# Tuning a nanobody against a DUF503 protein

The target is a small DUF503 domain-containing protein from a candidate division WOR-3 bacterium. The binding site spans a helix and the neighboring edge of a beta sheet, mixing exposed hydrophobic side chains with charged ones. The binder is a 125-residue nanobody that reaches this surface with its three loops, CDR1, CDR2 and CDR3.

Target sequence: MTVNLLIIDCLCGNGHSLKDKRRFLNSLFAQLKKEFNISIVEIDYQDLWQRSKLAICFVNNSSENSFKTKNNLLKFLENYPNFTILDYHYQKLY

Starting nanobody: EVQLLESGGGLVQPGGSLRLSCAASGRTFIIDVIGWFRQAPGKGREFVATINWVFGRPYYGDSVKGRFTISRDNSKNTAYLQMNSLRAEDTAVYYCAAAENFNSGFPNYNHYDYWGQGTQVTVSS

Nothing here was measured: all structures and outcomes come from computational prediction. Residues are numbered sequentially along each chain, with no antibody numbering scheme.

In the starting model, CDR1 lies against the helix near target F67, CDR2 sits between the helix and target Y88, and CDR3 follows the strand from target D87 to Y90. Each round edits the current lead, the best design so far.

## Round 1: D32A and S104R

Binder D32, in CDR1, forms a salt bridge with target K70 and both touches and hydrogen-bonds to target Y88. Binder S104, in CDR3, hydrogen-bonds to target D87.

Predicted engagement of the target wanes sharply with D32A and S104R, so the starting design stays. The variant cannot be placed reliably. Losing the aspartate's charge and hydrogen bond is a plausible cause, though the pair does not isolate it.

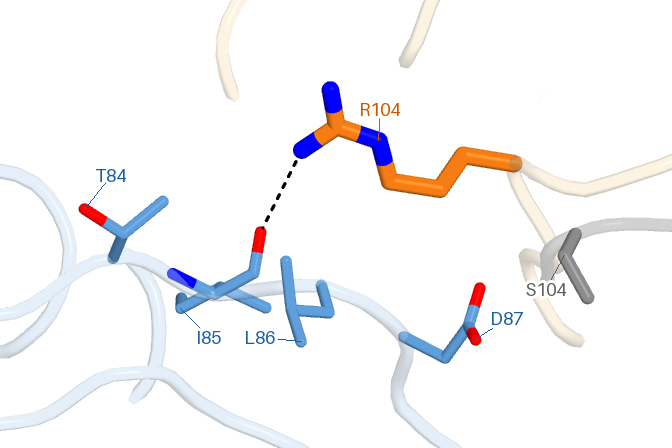
S104R near target L86 and D87, with the old side chain gray, the new one orange and target residues blue. Dashes in these pictures mark polar contacts in a single prediction; only those that persist from model to model count as bonds in the text.

## Round 2: F29Y and N103D

Binder F29, in CDR1, rests against target E64 and F67, while N103, in CDR3, leans on target D87.

According to the prediction, the variant binds about as well as the current lead, which is kept. Y29 has the same partners, suggesting room for a hydroxyl. D103 only grazes target D87 and Y88, so close contact here may matter little.

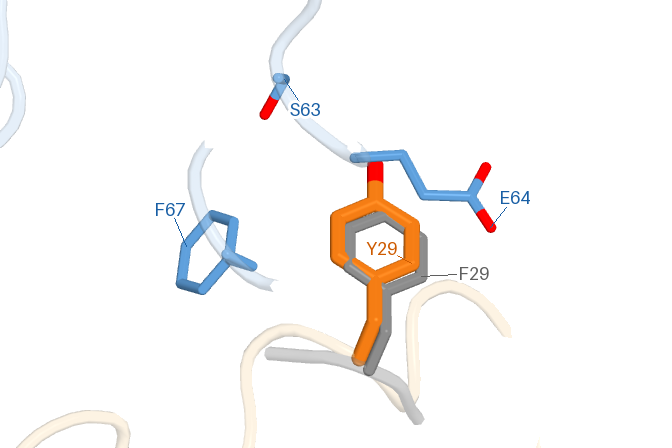
F29Y beside target S63, E64 and F67.

## Round 3: N52R and F102Y

Binder N52, in CDR2, hydrogen-bonds to target Y88. Binder F102, in CDR3, lies against target D87 and Y88.

The pair is predicted to be strongly unfavorable for binding and is dropped. No dependable complex emerges. Arginine may be too long to replace the asparagine's short-range hydrogen bond, but the new tyrosine could also contribute.

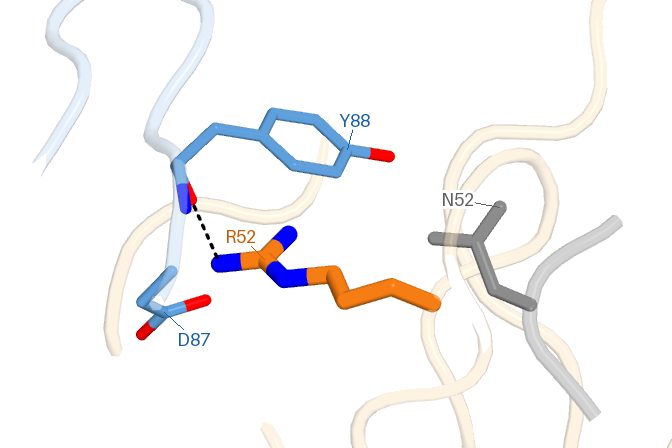
N52R beside target D87 and Y88.

## Round 4: N52D and F55Y

N52D puts a charge on the binder residue that hydrogen-bonds to target Y88. F55Y adds a hydroxyl to a CDR2 ring that contacts target E78 and Y88.

Of the two designs, the better predicted binder is the current lead, by far. The variant's placement is uncertain. Both edits add polarity near target Y88, where shedding water from the new groups may be costly.

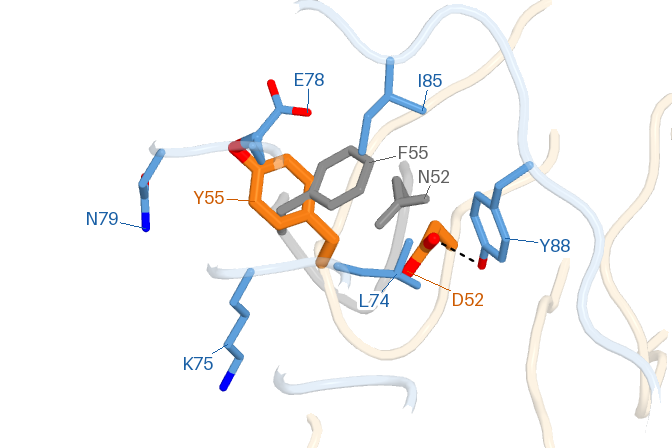
F55Y and N52D with target L74, E78, I85 and Y88.

## Round 5: I30F and R57V

Binder I30, in CDR1, touches target F67. Binder R57, in CDR2, makes a salt bridge with target E78 and a hydrogen bond to the backbone of target I85.

If these edits are made, the nanobody is expected to bind worse, so neither is kept. There is no trustworthy structure to inspect, but valine can supply neither of the arginine's polar interactions, and phenylalanine may crowd target F67.

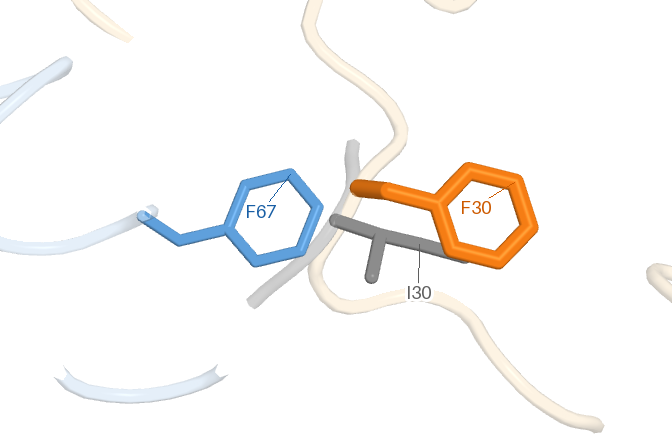
I30F next to target F67.

## Round 6: I30F and F102L

I30F again enlarges the binder residue beside target F67. F102L removes the binder ring that covers target D87 and Y88.

Modelled engagement falls steeply, and the current lead stands. The new contacts cannot be read with confidence. Extra bulk at position 30, the loss of a flat aromatic face at 102, or both could be responsible.

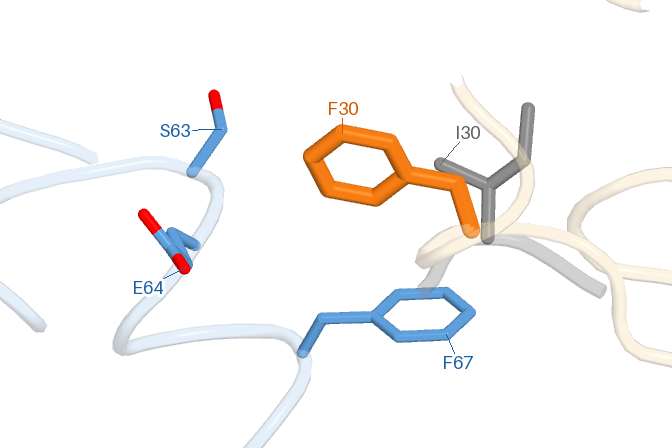
I30F with target S63, E64 and F67.

## Round 7: F55W and S104Y

Both edits add bulk to the binder: at F55, against target E78 and Y88, and at S104, which hydrogen-bonds to target D87.

The prediction has this variant binding far worse than the current lead, and it is discarded. It finds no convincing position on the target. Tryptophan may be too large between helix and strand, and a rigid tyrosine may not reproduce the serine's hydrogen bonding.

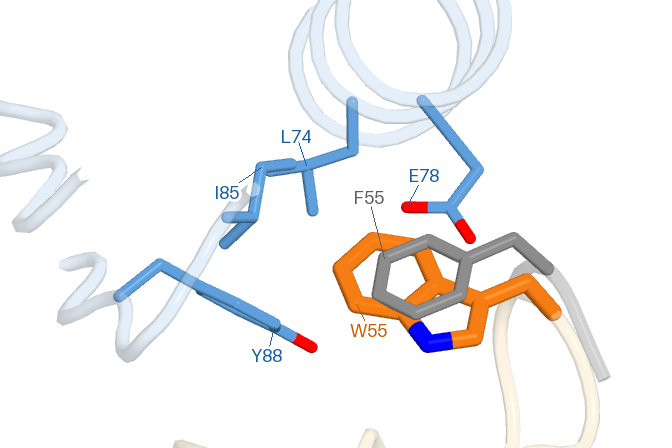
F55W among target L74, E78, I85 and Y88.

## Round 8: F102W and N103S

These edits change neighbors in CDR3. Binder F102 contacts target D87 and Y88, and binder N103 contacts target D87.

Together they are predicted to favor binding, and the variant becomes the current lead. W102 settles against target Y88, while S103 only brushes target D87. The broader indole ring may suit the tyrosine better, or the small serine may ease the loop's fit.

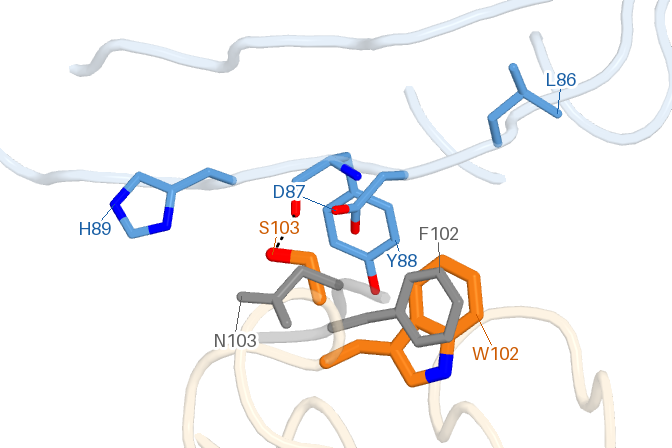
F102W and N103S along target L86, D87, Y88 and H89.

## Round 9: V54R and R57T

Binder V54, in CDR2, nestles against N71, L74 and K75 on the target helix. Binder R57 holds target E78 and the I85 backbone.

Between this variant and the current lead, the prediction strongly prefers the lead. No reliable arrangement is found. Arginine at 54 would bring bulk and positive charge near target K75, while threonine at 57 cannot form the salt bridge. Either could hurt.

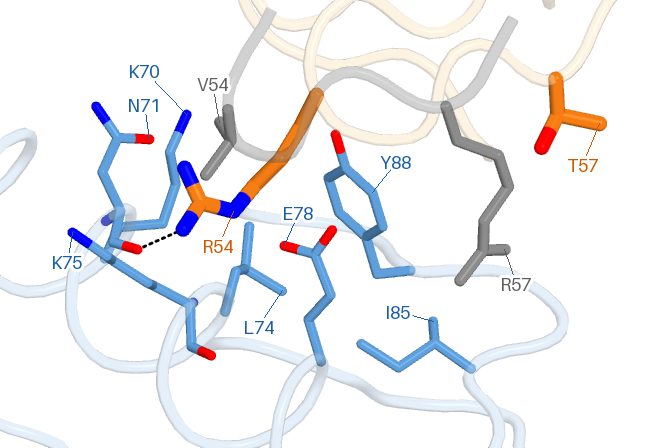
V54R and R57T with target N71, L74, K75, E78 and I85.

## Round 10: V54A and S103N

V54A trims the binder side chain touching target N71, L74 and K75. S103N restores the original asparagine where the serine skims target D87.

With these edits, the nanobody is expected to bind less well, so the current lead holds. A54 still reaches target N71 and L74 but loses K75, and N103 remains marginal. Reduced coverage of the helix seems the likelier cause.

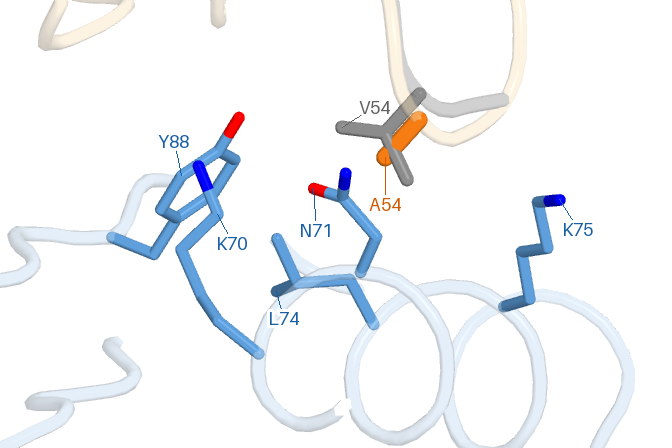
V54A facing target N71, L74 and K75.

## Round 11: D32N and V54A

D32N neutralizes the binder residue that meets target K70 and Y88 while preserving its shape. V54A again shortens the valine on the target helix.

Computed engagement drops heavily, and both edits are rejected. The complex is too uncertain to show contacts. The loss exceeds that of the previous round, which shares V54A, suggesting that the negative charge facing target K70 matters.

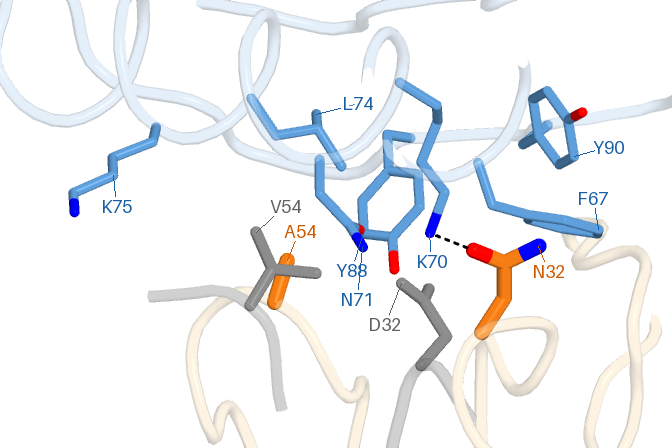
D32N and V54A with target K70, N71, L74, K75 and Y88.

## Round 12: F55L and R57N

In the current lead, binder F55 touches target L74, E78 and Y88, and binder R57 bonds with target E78 and the I85 backbone.

According to the prediction, the variant binds worse than the current lead, and it is set aside. L55 keeps the ring's partners and adds target I85, but N57 makes no lasting contact. That points to the missing arginine as the probable cost.

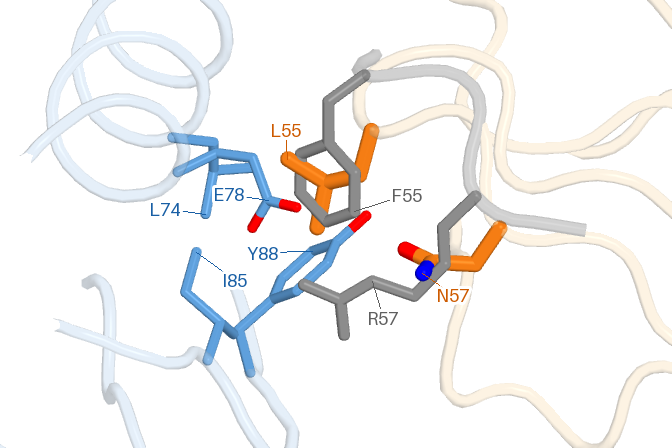
F55L and R57N near target L74, E78, I85 and Y88.

## Round 13: F29V and I30Y

These edits move CDR1's aromatic ring along by one position. Binder F29 covers target E64 and F67, and I30 also meets target F67.

The combination is computed to be highly unfavorable for binding and is not kept. V29 makes only glancing contact with the helix. Y30 touches target S63, E64 and F67 and hydrogen-bonds to the E64 backbone, yet apparently cannot substitute for a ring at 29.

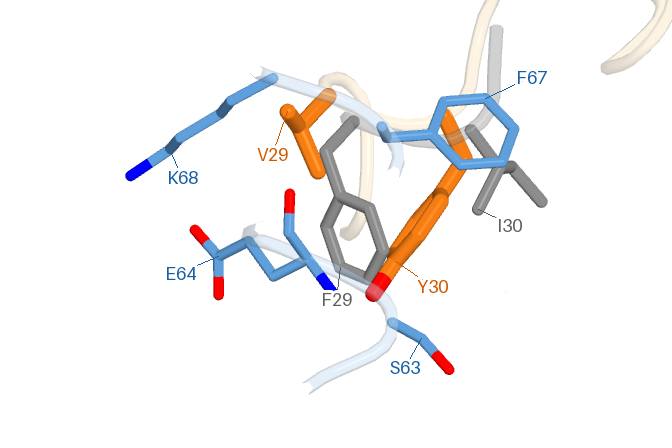
F29V and I30Y beside target S63, E64, F67 and K68.

## Round 14: P58I and G105R

Neither binder P58, in CDR2, nor G105, in CDR3, is in consistent contact with the target.

Of the two designs, the better predicted binder is the variant, which takes over as the current lead. I58 and R105 have no stable target partners either. Elsewhere, binder N101 now touches target H89, and W102 gains hydrogen bonds to the backbones of target L86 and Y88. Replacing proline and glycine changes the shapes a loop prefers, so the edits may indirectly seat CDR3 better on the strand.

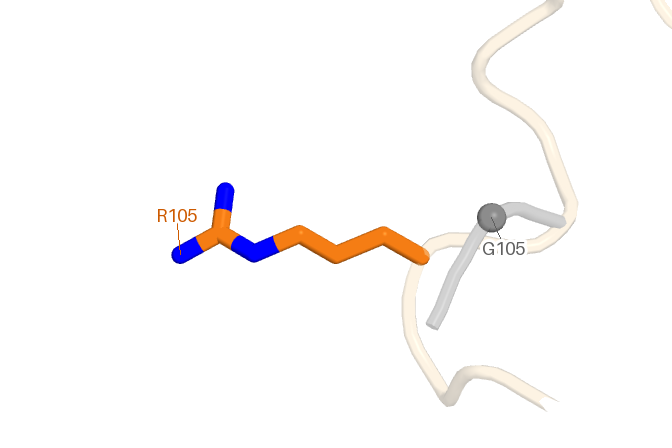
G105R, with the old binder overlaid on the new pose and no target residue near enough to draw.

## Round 15: F55W and R105E

F55W enlarges the binder ring against target E78 and Y88. R105E reverses the charge of a binder residue with no regular target partner.

Once these edits are made, predicted binding is far worse, and the current lead remains. W55 hydrogen-bonds to target E78 and spreads across target I85 through Y88, E105 stays unengaged, and W102 loses its bond to the target L86 backbone. Despite its wider reach, W55 may disturb CDR3, and glutamate may be unwelcome near the target's acidic residues.

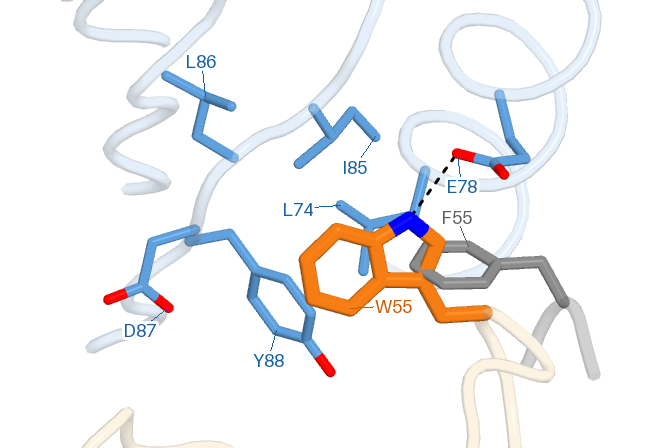
F55W with target L74, E78 and I85 through Y88.

## Round 16: I30S and R57D

I30S puts a small polar binder residue where isoleucine meets target F67. R57D reverses the charge that pairs with target E78 beside the I85 backbone.

Predicted engagement weakens greatly, so neither edit survives. S30 still touches target F67, but D57 disengages and the nanobody shifts. Binder R105 now pairs with target E78, while V54 loses target N71 and K75 and D32 no longer rests on target Y88. Repulsion between D57 and target E78 may drive the rearrangement.

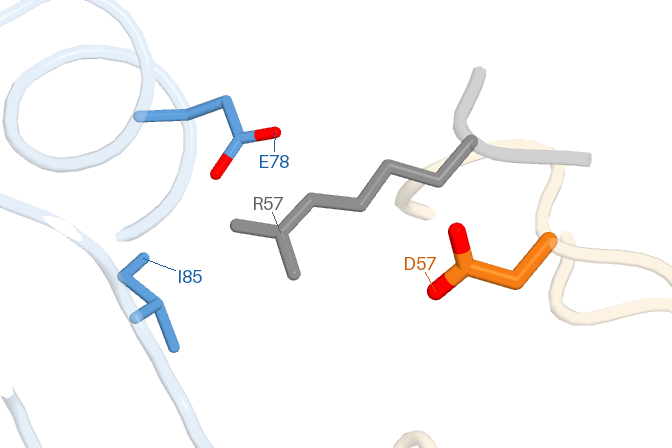
R57D near target E78 and I85.

## Round 17: F55L and S104R

Binder F55 sits against target E78 and Y88. Binder S104 hydrogen-bonds to target D87 and the backbone of target L86.

The prediction has the variant binding far better than the current lead, which it replaces. L55 fits among target L74, E78, I85 and Y88. R104 lies along target L86 and D87, keeps a backbone hydrogen bond to D87, and forms salt bridges with target D9 and D87. These gains appear to outweigh the nearby positive charge of target R51 and the loss of W102's bond to target L86.

Both edits appeared earlier in losing pairs. Their partners then, D32A and R57N, may have masked a benefit, although the surrounding design has also changed.

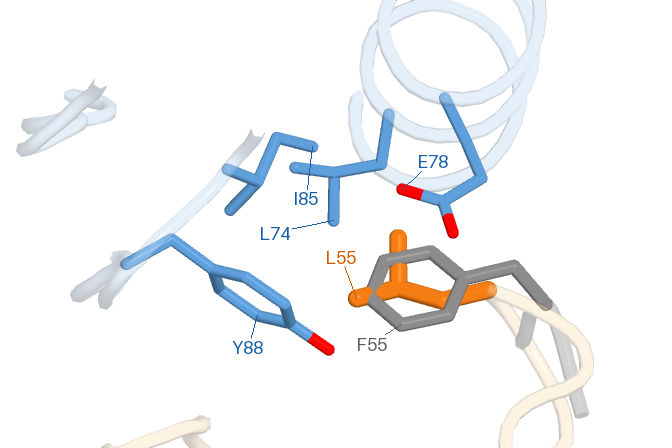
F55L among target L74, E78, I85 and Y88.

## Round 18: F29Y and R104K

F29Y adds a hydroxyl to the binder ring on target E64 and F67. R104K keeps the positive charge of the binder residue bridging target D9 and D87.

Of the two, the current lead is the better predicted binder and is retained. Y29 preserves its contacts, but K104 loses the salt bridges and scarcely reaches target L86 and D87. Since F29Y was tolerated in round 2, lysine is the likelier cause, perhaps because it lacks arginine's reach and broad, forked tip.

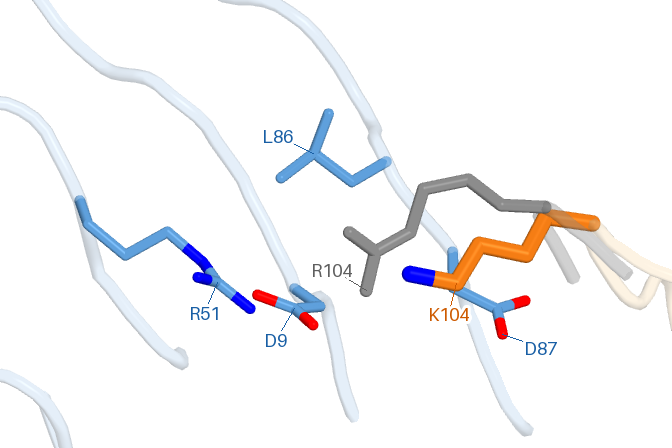
R104K with target D9, R51, L86 and D87.

## The final design

The best design comes from round 17 and carries F55L, P58I, F102W, N103S, S104R and G105R. It is predicted to bind far better than the start, with a confidently modelled interface.

Final nanobody: EVQLLESGGGLVQPGGSLRLSCAASGRTFIIDVIGWFRQAPGKGREFVATINWVLGRIYYGDSVKGRFTISRDNSKNTAYLQMNSLRAEDTAVYYCAAAENWSRRFPNYNHYDYWGQGTQVTVSS

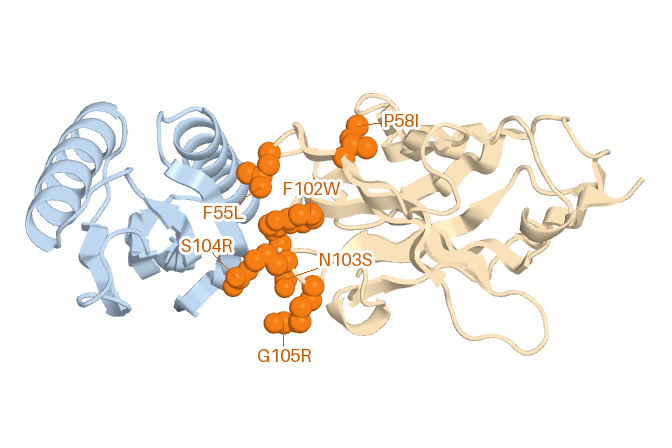
The final complex, with the target pale blue, the binder pale orange and side chains that differ from the start as orange spheres.

## What this target wants

Every round changes a pair of residues, so preferences at single positions are inferences. Along the target helix, the predictions favor an aromatic ring at binder position 29, isoleucine at 30 and valine at 54. They also favor complementary charges: binder D32 facing target K70, R57 facing target E78, and R104 spanning target D9 and D87.

Target Y88 is the hub, met by hydrogen bonds from binder D32 and N52, a compact leucine at 55 and a broad tryptophan at 102. Binder N101 and W102 also hydrogen-bond to the target strand's backbone. Serine suffices at binder position 103, and I58 and R105 may help through loop shape.

The predictions argue against removing the binder's charges at 32 and 57, adding charge at 52, or swapping arginine for lysine at 104. They also disfavor aromatic rings at 30 and anything larger than phenylalanine at 55, even when the bigger side chain touches more of the target.